The target was an HTH lysR-type domain-containing protein from an unclassified Mesorhizobium.

Target sequence: MIGPALDIDTVRAFVLVADLRSFTRAAEAMETSQAAVSLKLKRLEERLDCRLLERTPRQVRLSGHGGVFLGRAATA

Starting antibody Fv, with its heavy (HC) and light (LC) chains each numbered sequentially: VH: QVQLVQSGAEVRKPGASVKVSCKASGDTSDLPVASWVRQAPGQGLEWMGGIIEYYGIINYAQAFQGRVTITANESTSTAYMELSSLRSEDTAIYYCARLKDDIDALAYWGAGTLVTVSS VL: DIQMTQSPSTLSASIGDRVTITCRASEGVSNYLAWYQQKPGKAPKLLIYKASTLQSGAPSRFSGSGSGTDFTLTISSLQPDDFATYYCQQNFGSSWTFGGGTKLEIK

Folding the sequences together gives this model.
């Protein structure tokens, strides 16, 4: 599990998915798979007990909690 | 231990559709991707597509784009594959398989579902 | 879709032989390459993941190597249980692909 602070790869994965609006492009930027990125973000949301990203058929969207978390991740 | 249980064998006529189910028993929290792989008689394995269930991200092999629909019900741990506009060449065993996150490969496989398309 | 070219398509060998099967990707897949074993009438079974990591429960005589585009599965000393068909598979792209398979037969 993530230690006292969040794992940097997990934070980077979230910031990339949020900025690029794409799991595929985030995975490419991290040189990993879509599945790996998706799992990092799922575990992040489970740890935080809230949704940061909304599931829609057509796009990746931030939730309200996602917007707040993005702001905090960008200043760290 | 996880087991993948697939729905039973199907017979269809050309032009019809078929929907195969795959239910995972046990804890699937570390099995983020369900995939469908088919194998025609005497032929190799052919990846059809997969779904990253938590986010609903679906990818299809180019050869099946437009004919295959993959869905999942996360609350029942069940994935589905529907293949439309069936042809005799679609006669095959259809496997479901799940990727395990720390392995990043298809570690769990169902026993397969035979779909026969007869004219 | 990334093409996976596997060779040979058929290989005849004797118990005790060292066997090498190769797989080539049409573009780089890093180490996102797996090897599966399949026996007649059975589902495939994962042997090697991340190019070179042996799956739990797989015999130590199996090994994998390579990265990028060129990959090799090696069986150091062939056993009776190893006569099967072997497939490589890349999962780097959003669309995955299997190699054409290698049928390993008794010589």
């Amino acid at each position: 599990m993530i230690g006292p602070a969040l794992d940097i790869d997990t934070v980077r994965a979230f910031v990339l998915v949020a900025d690029l609006r794409s799991f595929t492009r985030a995975a490419e930027a991290m040189e990993t798979s879509q599945a790996a990125v998706s799992l990092k973000l799922k575990r992040l949301e489970e740890r935080l007990d809230c949704r940061l990203l909304e599931r829609t058929p057509r796009q990746v969207r931030l939730s309200g909690h996602g917007g707040v978390f993005l702001g905090r991740a960008a200043t760290a | 231990q996880v087991q993948l249980v697939q729905s039973g064998a199907e017979v269809r006529k050309p032009g019809a559709s078929v929907k195969v189910s795959c239910k995972a028993s046990g804890d699937t929290s570390d099995l983020p991707v369900a995939s469908w792989v088919r194998q025609a008689p005497g032929q190799g394995l052919e990846w059809m597509g997969g779904i990253i269930e938590y986010y609903g991200i679906i990818n299809y092999a180019q050869a099946f784009q437009g004919r295959v629909t993959i869905t999942a019900n996360e609350s029942t741990s069940t994935a589905y594959m529907e293949l439309s506009s069936l042809r005799s060449e679609d006669t095959a065993i259809y496997y479901c398989a799940r990727l395990k996150d720390d392995i990043d490969a298809l570690a769990y496989w169902g026993a397969g579902t035979l779909v026969t398309v007869s004219s | 879709d990334i093409q996976m070219t596997q060779s040979p398509s058929t290989l005849s060998a004797s118990i005790g032989d060292r066997v090498t099967i190769t797989c080539r990707a049409s573009e780089g897949v890093s180490n996102y390459l797996a090897w599966y074993q399949q026996k007649p009438g059975k589902a495939p079974k994962l042997l090697i993941y991340k190019a070179s990591t042996l799956q739990s429960g797989a015999p130590s005589r199996f090994s994998g190597s390579g990265s990028g585009t060129d990959f090799t599965l090696t069986i150091s000393s062939l056993q009776p249980d190893d006569f099967a068909t072997y497939y490589c598979q890349q999962n780097f792209g959003s669309s995955w692909t299997f190699g054409g398979g290698t049928k390993l037969e008794i010589k």

All structures and binding changes were computed rather than measured, and reflect how a predictive model rated each variant's interface.

The first mutant, HC D101L, replaced a CDR-H3 aspartate that lay against target L39 and formed a salt bridge with target R43. Computed binding went down, and the starting design remained the current lead. The mutant could not be placed on the target with confidence. Leucine might suit the neighbouring L39, but it cannot pair with a basic side chain, which probably mattered more.

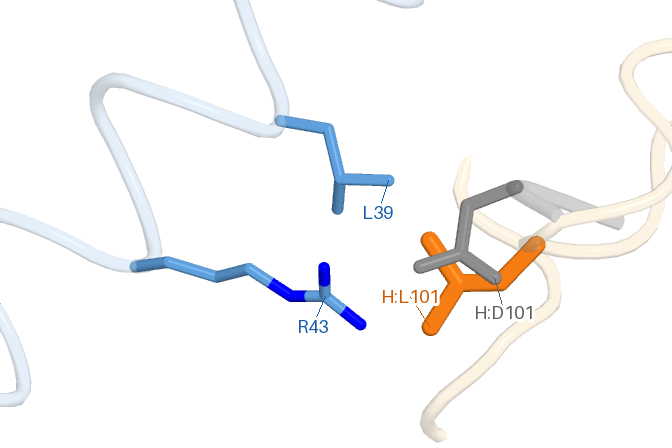
HC D101L near target L39 and R43, with the old side chain in gray, the new one in orange and target residues in blue. The close-ups each come from a single predicted structure, whose polar contacts are dashed; the text goes by what most predictions agree on, which may be fewer bonds.

HC Y55D and HC N59V were made together in CDR-H2. The tyrosine had touched target F23, S38, L41 and E45 and hydrogen-bonded to E45, while the asparagine had hydrogen-bonded to target Q34. The pair lowered computed binding and gave no reliable pose. Trading a large ring for a short acid near E45 seemed unfavorable, although its effect could not be separated from the loss of the asparagine.

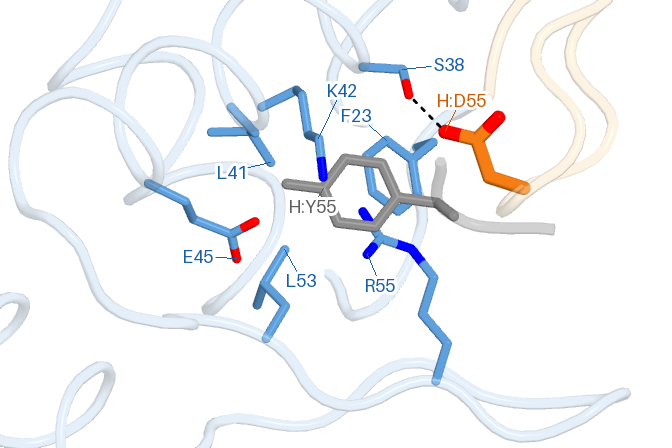
HC Y55D among target F23, S38, L41 and E45.

HC Y54F removed the hydroxyl from a tyrosine that contacted target K42, E45 and R51 and hydrogen-bonded to E45. Computed binding fell. There was no trustworthy pose to inspect, but since the ring was retained, the result suggested that its polar tip was useful.

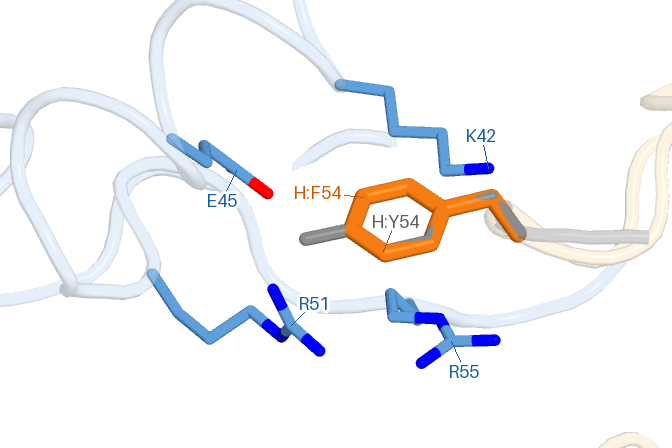
HC Y54F beside target K42, E45, R51 and R55.

In HC I57L, an isoleucine resting on target F23 became its isomer. Computed binding was essentially unchanged, and the change was not kept. Leucine met the same ring, so either branching pattern apparently served.

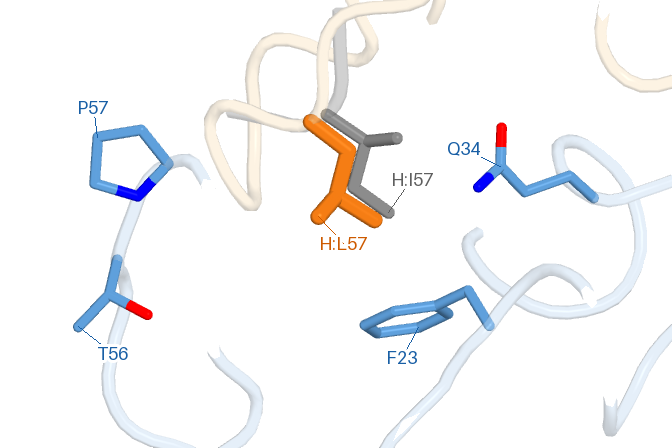
HC I57L with target F23, Q34, T56 and P57.

HC G56I added a side chain at a CDR-H2 position that had no steady contact with the target. Computed binding went up, and this mutant became the current lead. The isoleucine lay against R55 and P57 in a target loop. Nearby, HC Y55 gained a hydrogen bond to the backbone of target L41, while HC Y54 lost touch with target R51. The gain probably came from covering the nonpolar surface offered by a proline ring and an arginine's hydrocarbon stem.

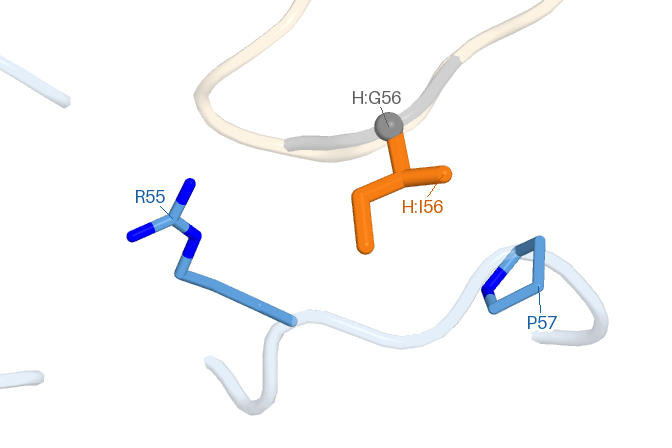
HC G56I next to target R55 and P57.

The next mutant combined HC I52H with LC Y32H. The isoleucine had contacted target Q34 and S38, and the CDR-L1 tyrosine had touched target T32 and S33, with a hydrogen bond to T32. Computed binding dropped. HC H52 hydrogen-bonded to Q34 and touched target A35 in place of S38, while LC H32 kept the tyrosine's contacts and added a bond to the S33 backbone. The extra hydrogen bonds may not have repaid the cost of stripping water from histidine.

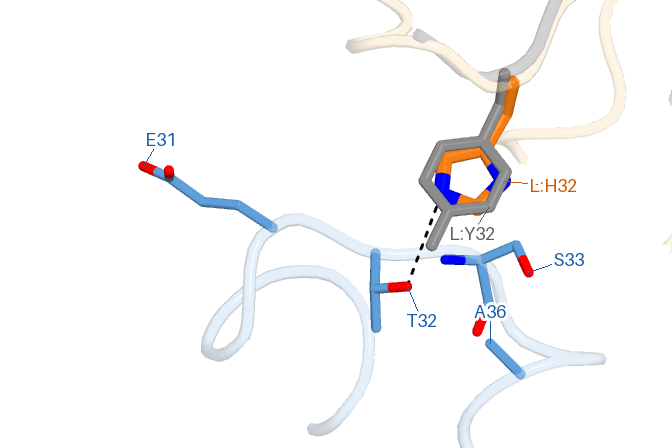
LC Y32H with target E31, T32, S33 and A36.

HC I52H was then made alone, again replacing the isoleucine beside target Q34 and S38. Computed binding went down sharply, and no dependable pose emerged. A polar, rigid ring seemed a poor substitute for an aliphatic side chain against this helix. Comparison with the double mutant suggested that LC Y32H had softened the damage, though it was never tested by itself.

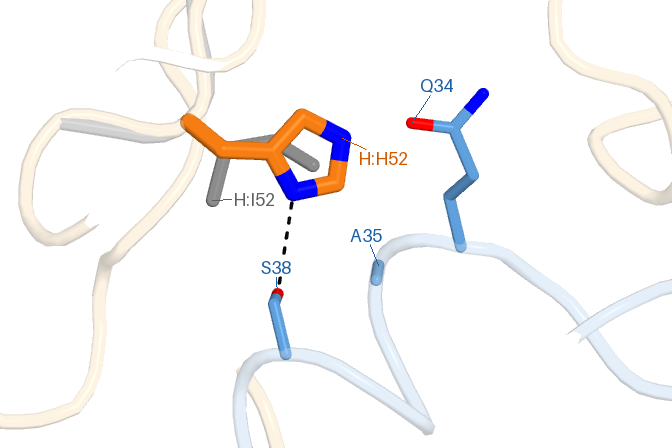
HC I52H facing target Q34, A35 and S38.

HC Y54L replaced a tyrosine that, in the current lead, touched target K42 and R55, hydrogen-bonded to target E45 and made a backbone hydrogen bond to R55. The result was a fall in computed binding. Leucine preserved the K42 and R55 interactions but could not bond to E45. The bond from HC Y55 to target L41 and the salt bridge from HC D101 to target R43 also disappeared, suggesting that the disturbance had spread.

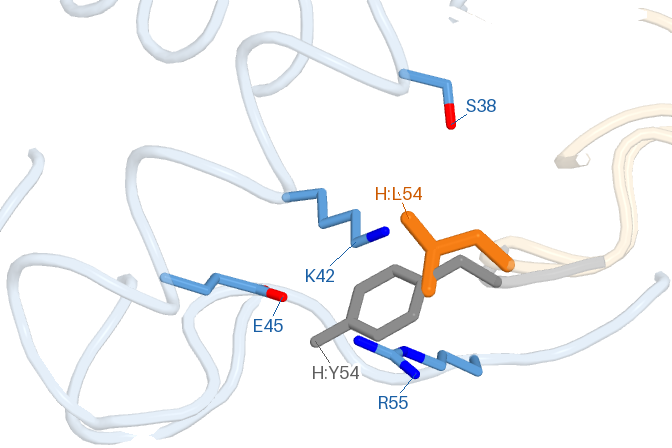
HC Y54L near target S38, K42, E45 and R55.

HC Y54F was tried on the lead carrying HC I56, deleting the hydroxyl that bonded to target E45. Computed binding went down in this background too. The phenylalanine touched target L39 and K42 and no longer engaged R55. HC I56 lost target P57, and HC E74 lost a salt bridge with target R55. The hydroxyl had probably helped to hold the loop in position.

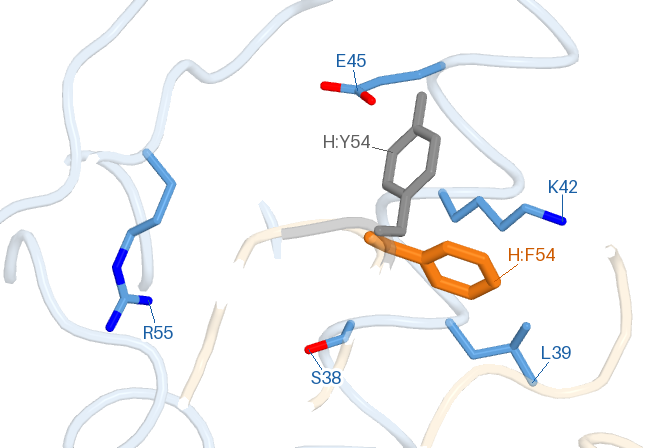
HC Y54F with target L39, K42, E45 and R55.

HC Y54E put an acid in place of the same tyrosine, amid target K42, E45 and R55. Computed binding held about level, so the lead kept its tyrosine. Glutamate retained the backbone bond to R55 and formed a salt bridge with it, and HC Y55 also gained contact with that arginine. However, the new charge sat close to the like charge of E45, and HC E74 lost its own bridge to R55. These gains and losses plausibly cancelled.

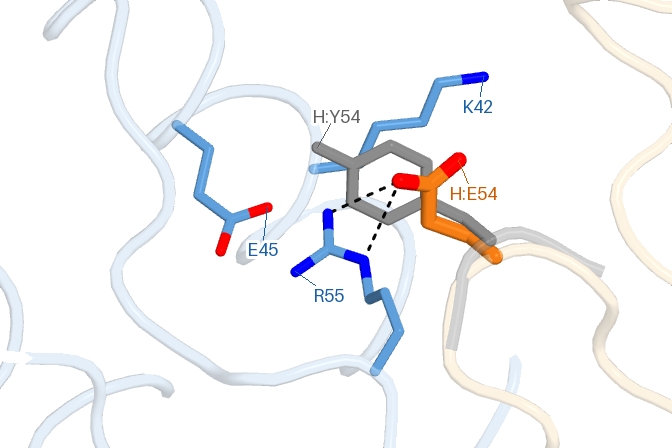
HC Y54E among target K42, E45 and R55.

HC I57F exchanged the isoleucine on target F23 for an aromatic residue. Computed binding fell steeply, leaving the pose uncertain. Two phenyl rings can associate well, but only with suitable room and orientation, which this site may not have offered.

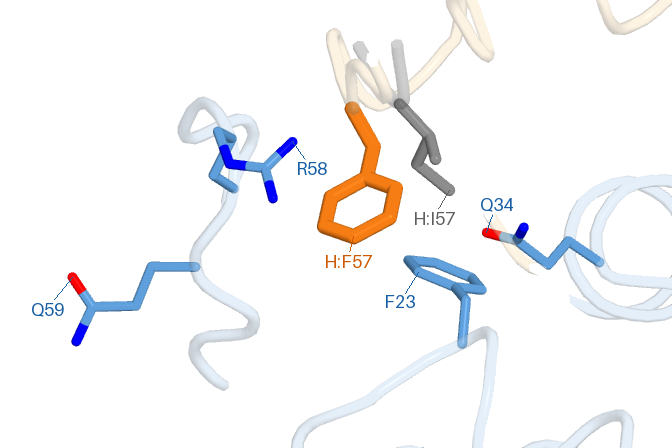
HC I57F beside target F23, Q34, R58 and Q59.

In CDR-H1, HC P32L replaced a proline that made no consistent contact with the target. Computed binding rose, and the change joined HC G56I in the current lead. Leucine reached target A35 and L39, although HC S29 lost its backbone hydrogen bond to target K42. A35 and L39 lie about one helical turn apart, and covering this small hydrophobic patch probably outweighed the lost bond.

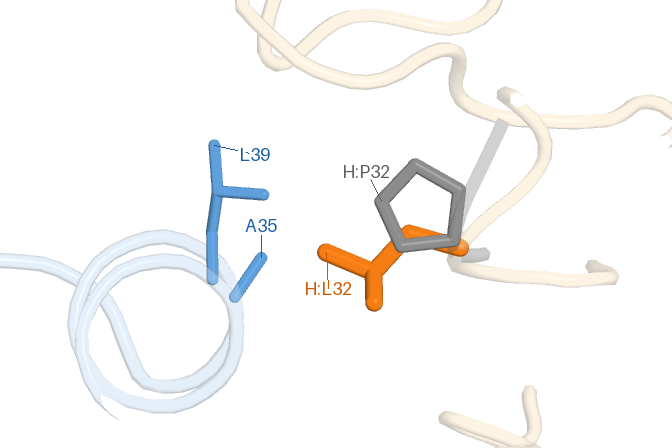
HC P32L next to target A35 and L39.

HC I57T was paired with LC Y32G, altering the isoleucine on target F23 and the tyrosine on target T32 and S33. A large drop in computed binding followed. Threonine only grazed target F23 and Q34, and glycine made no lasting contact. Two parts of the interface had been thinned at once, so neither change could be assigned the loss alone.

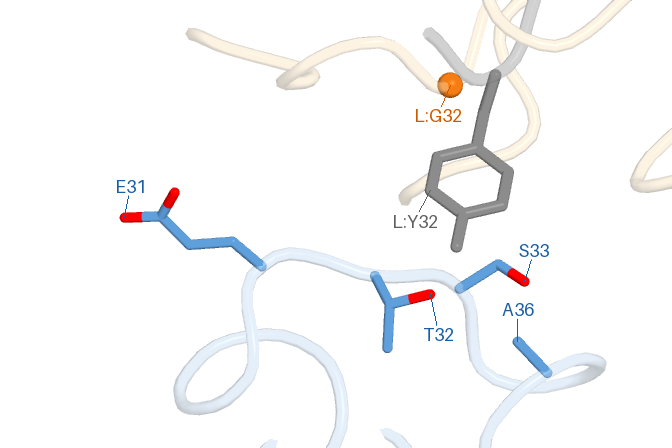
LC Y32G with target E31, T32, S33 and A36.

HC Y55F removed the hydroxyl from a tyrosine that lay among target F23, S38, L41, E45 and L53 and hydrogen-bonded to E45 and the L41 backbone. Computed binding went up, making this the current lead. Phenylalanine kept those neighbours and also reached target K42 and R55, while HC Y54 settled against E45. Besides the hydroxyl's bonds, the HC I56 contact with target P57 and the HC E74 bridge to target R55 were lost. This partly hydrophobic pocket apparently rewarded a well-seated ring more than hydrogen bonding, in contrast to the site of HC Y54.

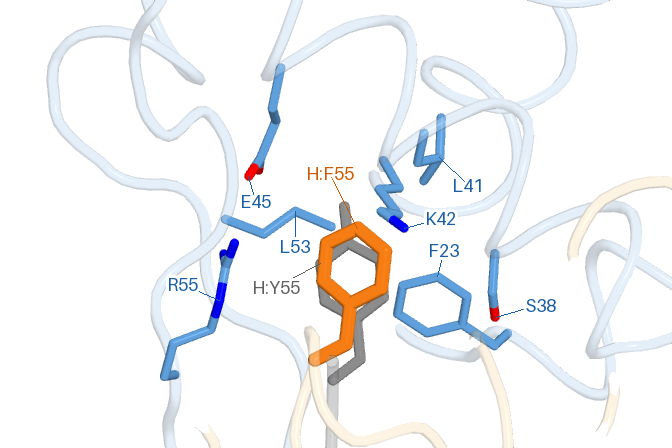
HC Y55F among target F23, S38, L41, K42, E45, L53 and R55.

HC D101E and HC D104E lengthened two CDR-H3 acids. In the current lead, HC D101 touched target L39 and formed its salt bridge with target K42, while HC D104 hydrogen-bonded to target S33. Together the changes raised computed binding, and both were carried forward. HC E101 kept the same partners, HC E104 merely brushed target S33 and A36, and LC Y32 lost its close packing with target T32. These contacts did not explain the gain, and neither change was tested alone.

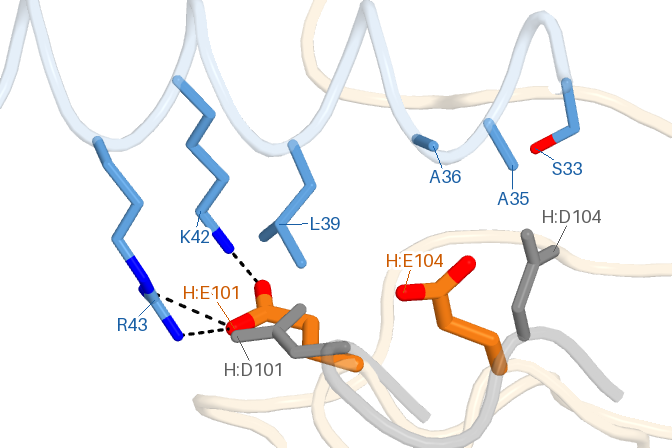
HC D101E and HC D104E near target S33, A36, L39 and K42.

LC Y32N shortened the residue that still hydrogen-bonded to target T32 and leaned on target S33. Computed binding scarcely moved, and the lead stayed as it was. Asparagine made only a glancing contact with S33, implying that the tyrosine's interactions contributed little in this background.

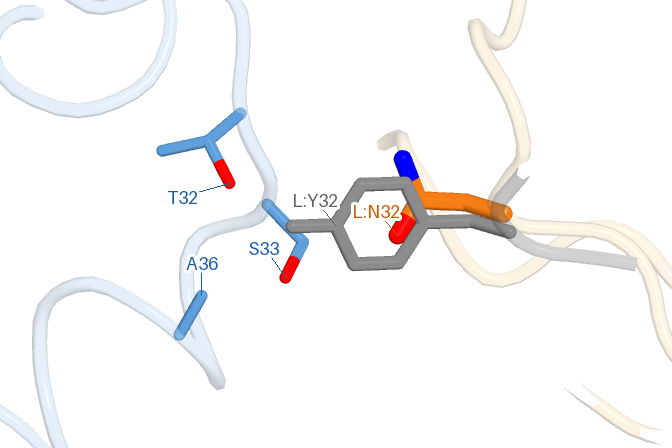
LC Y32N beside target T32, S33 and A36.

HC I57Y and LC Y32R together replaced the isoleucine on target F23 and the tyrosine at target T32 and S33. Computed binding went down. HC Y57 contacted target F23 and V60 and hydrogen-bonded to target S22 and T24, while LC R32 reproduced the old tyrosine's contacts. HC E104 moved against target A36, but HC I52 lost target Q34. A bulky ring may have shifted CDR-H2, consistent with HC I57F, although a cost from the arginine could not be excluded.

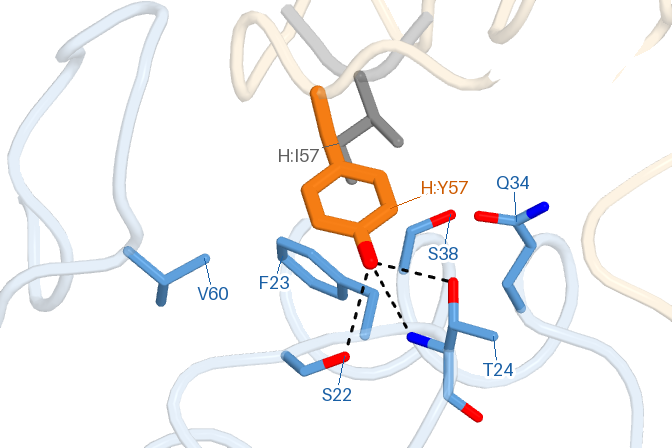
HC I57Y with target S22, F23, T24, Q34 and V60.

The best design carried HC P32L, Y55F, G56I, D101E and D104E. Its computed binding was far above that of the start, and its interface was predicted with confidence.

Final sequence: VH: QVQLVQSGAEVRKPGASVKVSCKASGDTSDLLVASWVRQAPGQGLEWMGGIIEYFIIINYAQAFQGRVTITANESTSTAYMELSSLRSEDTAIYYCARLKEDIEALAYWGAGTLVTVSS VL: DIQMTQSPSTLSASIGDRVTITCRASEGVSNYLAWYQQKPGKAPKLLIYKASTLQSGAPSRFSGSGSGTDFTLTISSLQPDDFATYYCQQNFGSSWTFGGGTKLEIK

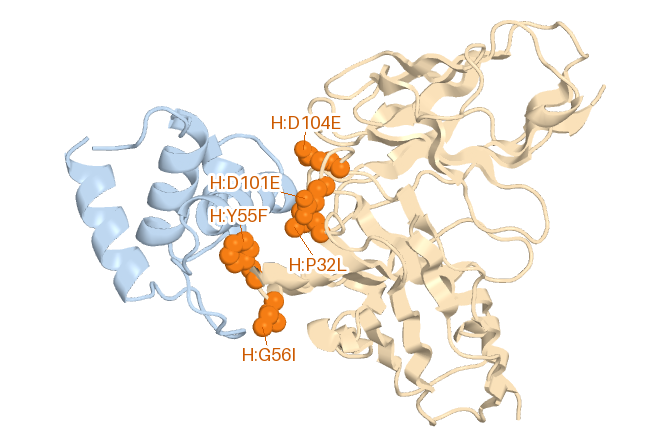
The whole final complex, with the target in pale blue, the binder in pale orange and side chains that differ from the start as orange spheres.

Against this target, the predictions favored an interface built around CDR-H2. Phenylalanine at HC 55 filled the pocket lined by target F23, L41 and L53, flanked by isoleucine at HC 52 against target Q34 and S38, isoleucine at HC 56 against target R55, and isoleucine or leucine at HC 57 against target F23. Leucine at HC 32 extended this nonpolar surface over target A35 and L39.

Near the target's charged residues, the predictions favored polar partners: tyrosine at HC 54 to bond with target E45, or glutamate to pair with target R55, and an acid at HC 101 for target K42 or R43. Glutamates at HC 101 and 104 were favored as a pair. HC N59 on target Q34 and LC F92 on target E31 and T32 completed the modelled interface without being tested individually, while LC 32 tolerated asparagine in place of tyrosine.

The choices to avoid were histidine at HC 52, purely nonpolar residues at HC 54, leucine at HC 101, aromatic rings at HC 57 and, less certainly, aspartate at HC 55 or threonine at HC 57. Added hydrogen bonds did not reliably raise computed binding, whereas well-fitted hydrophobic side chains at previously unused positions did.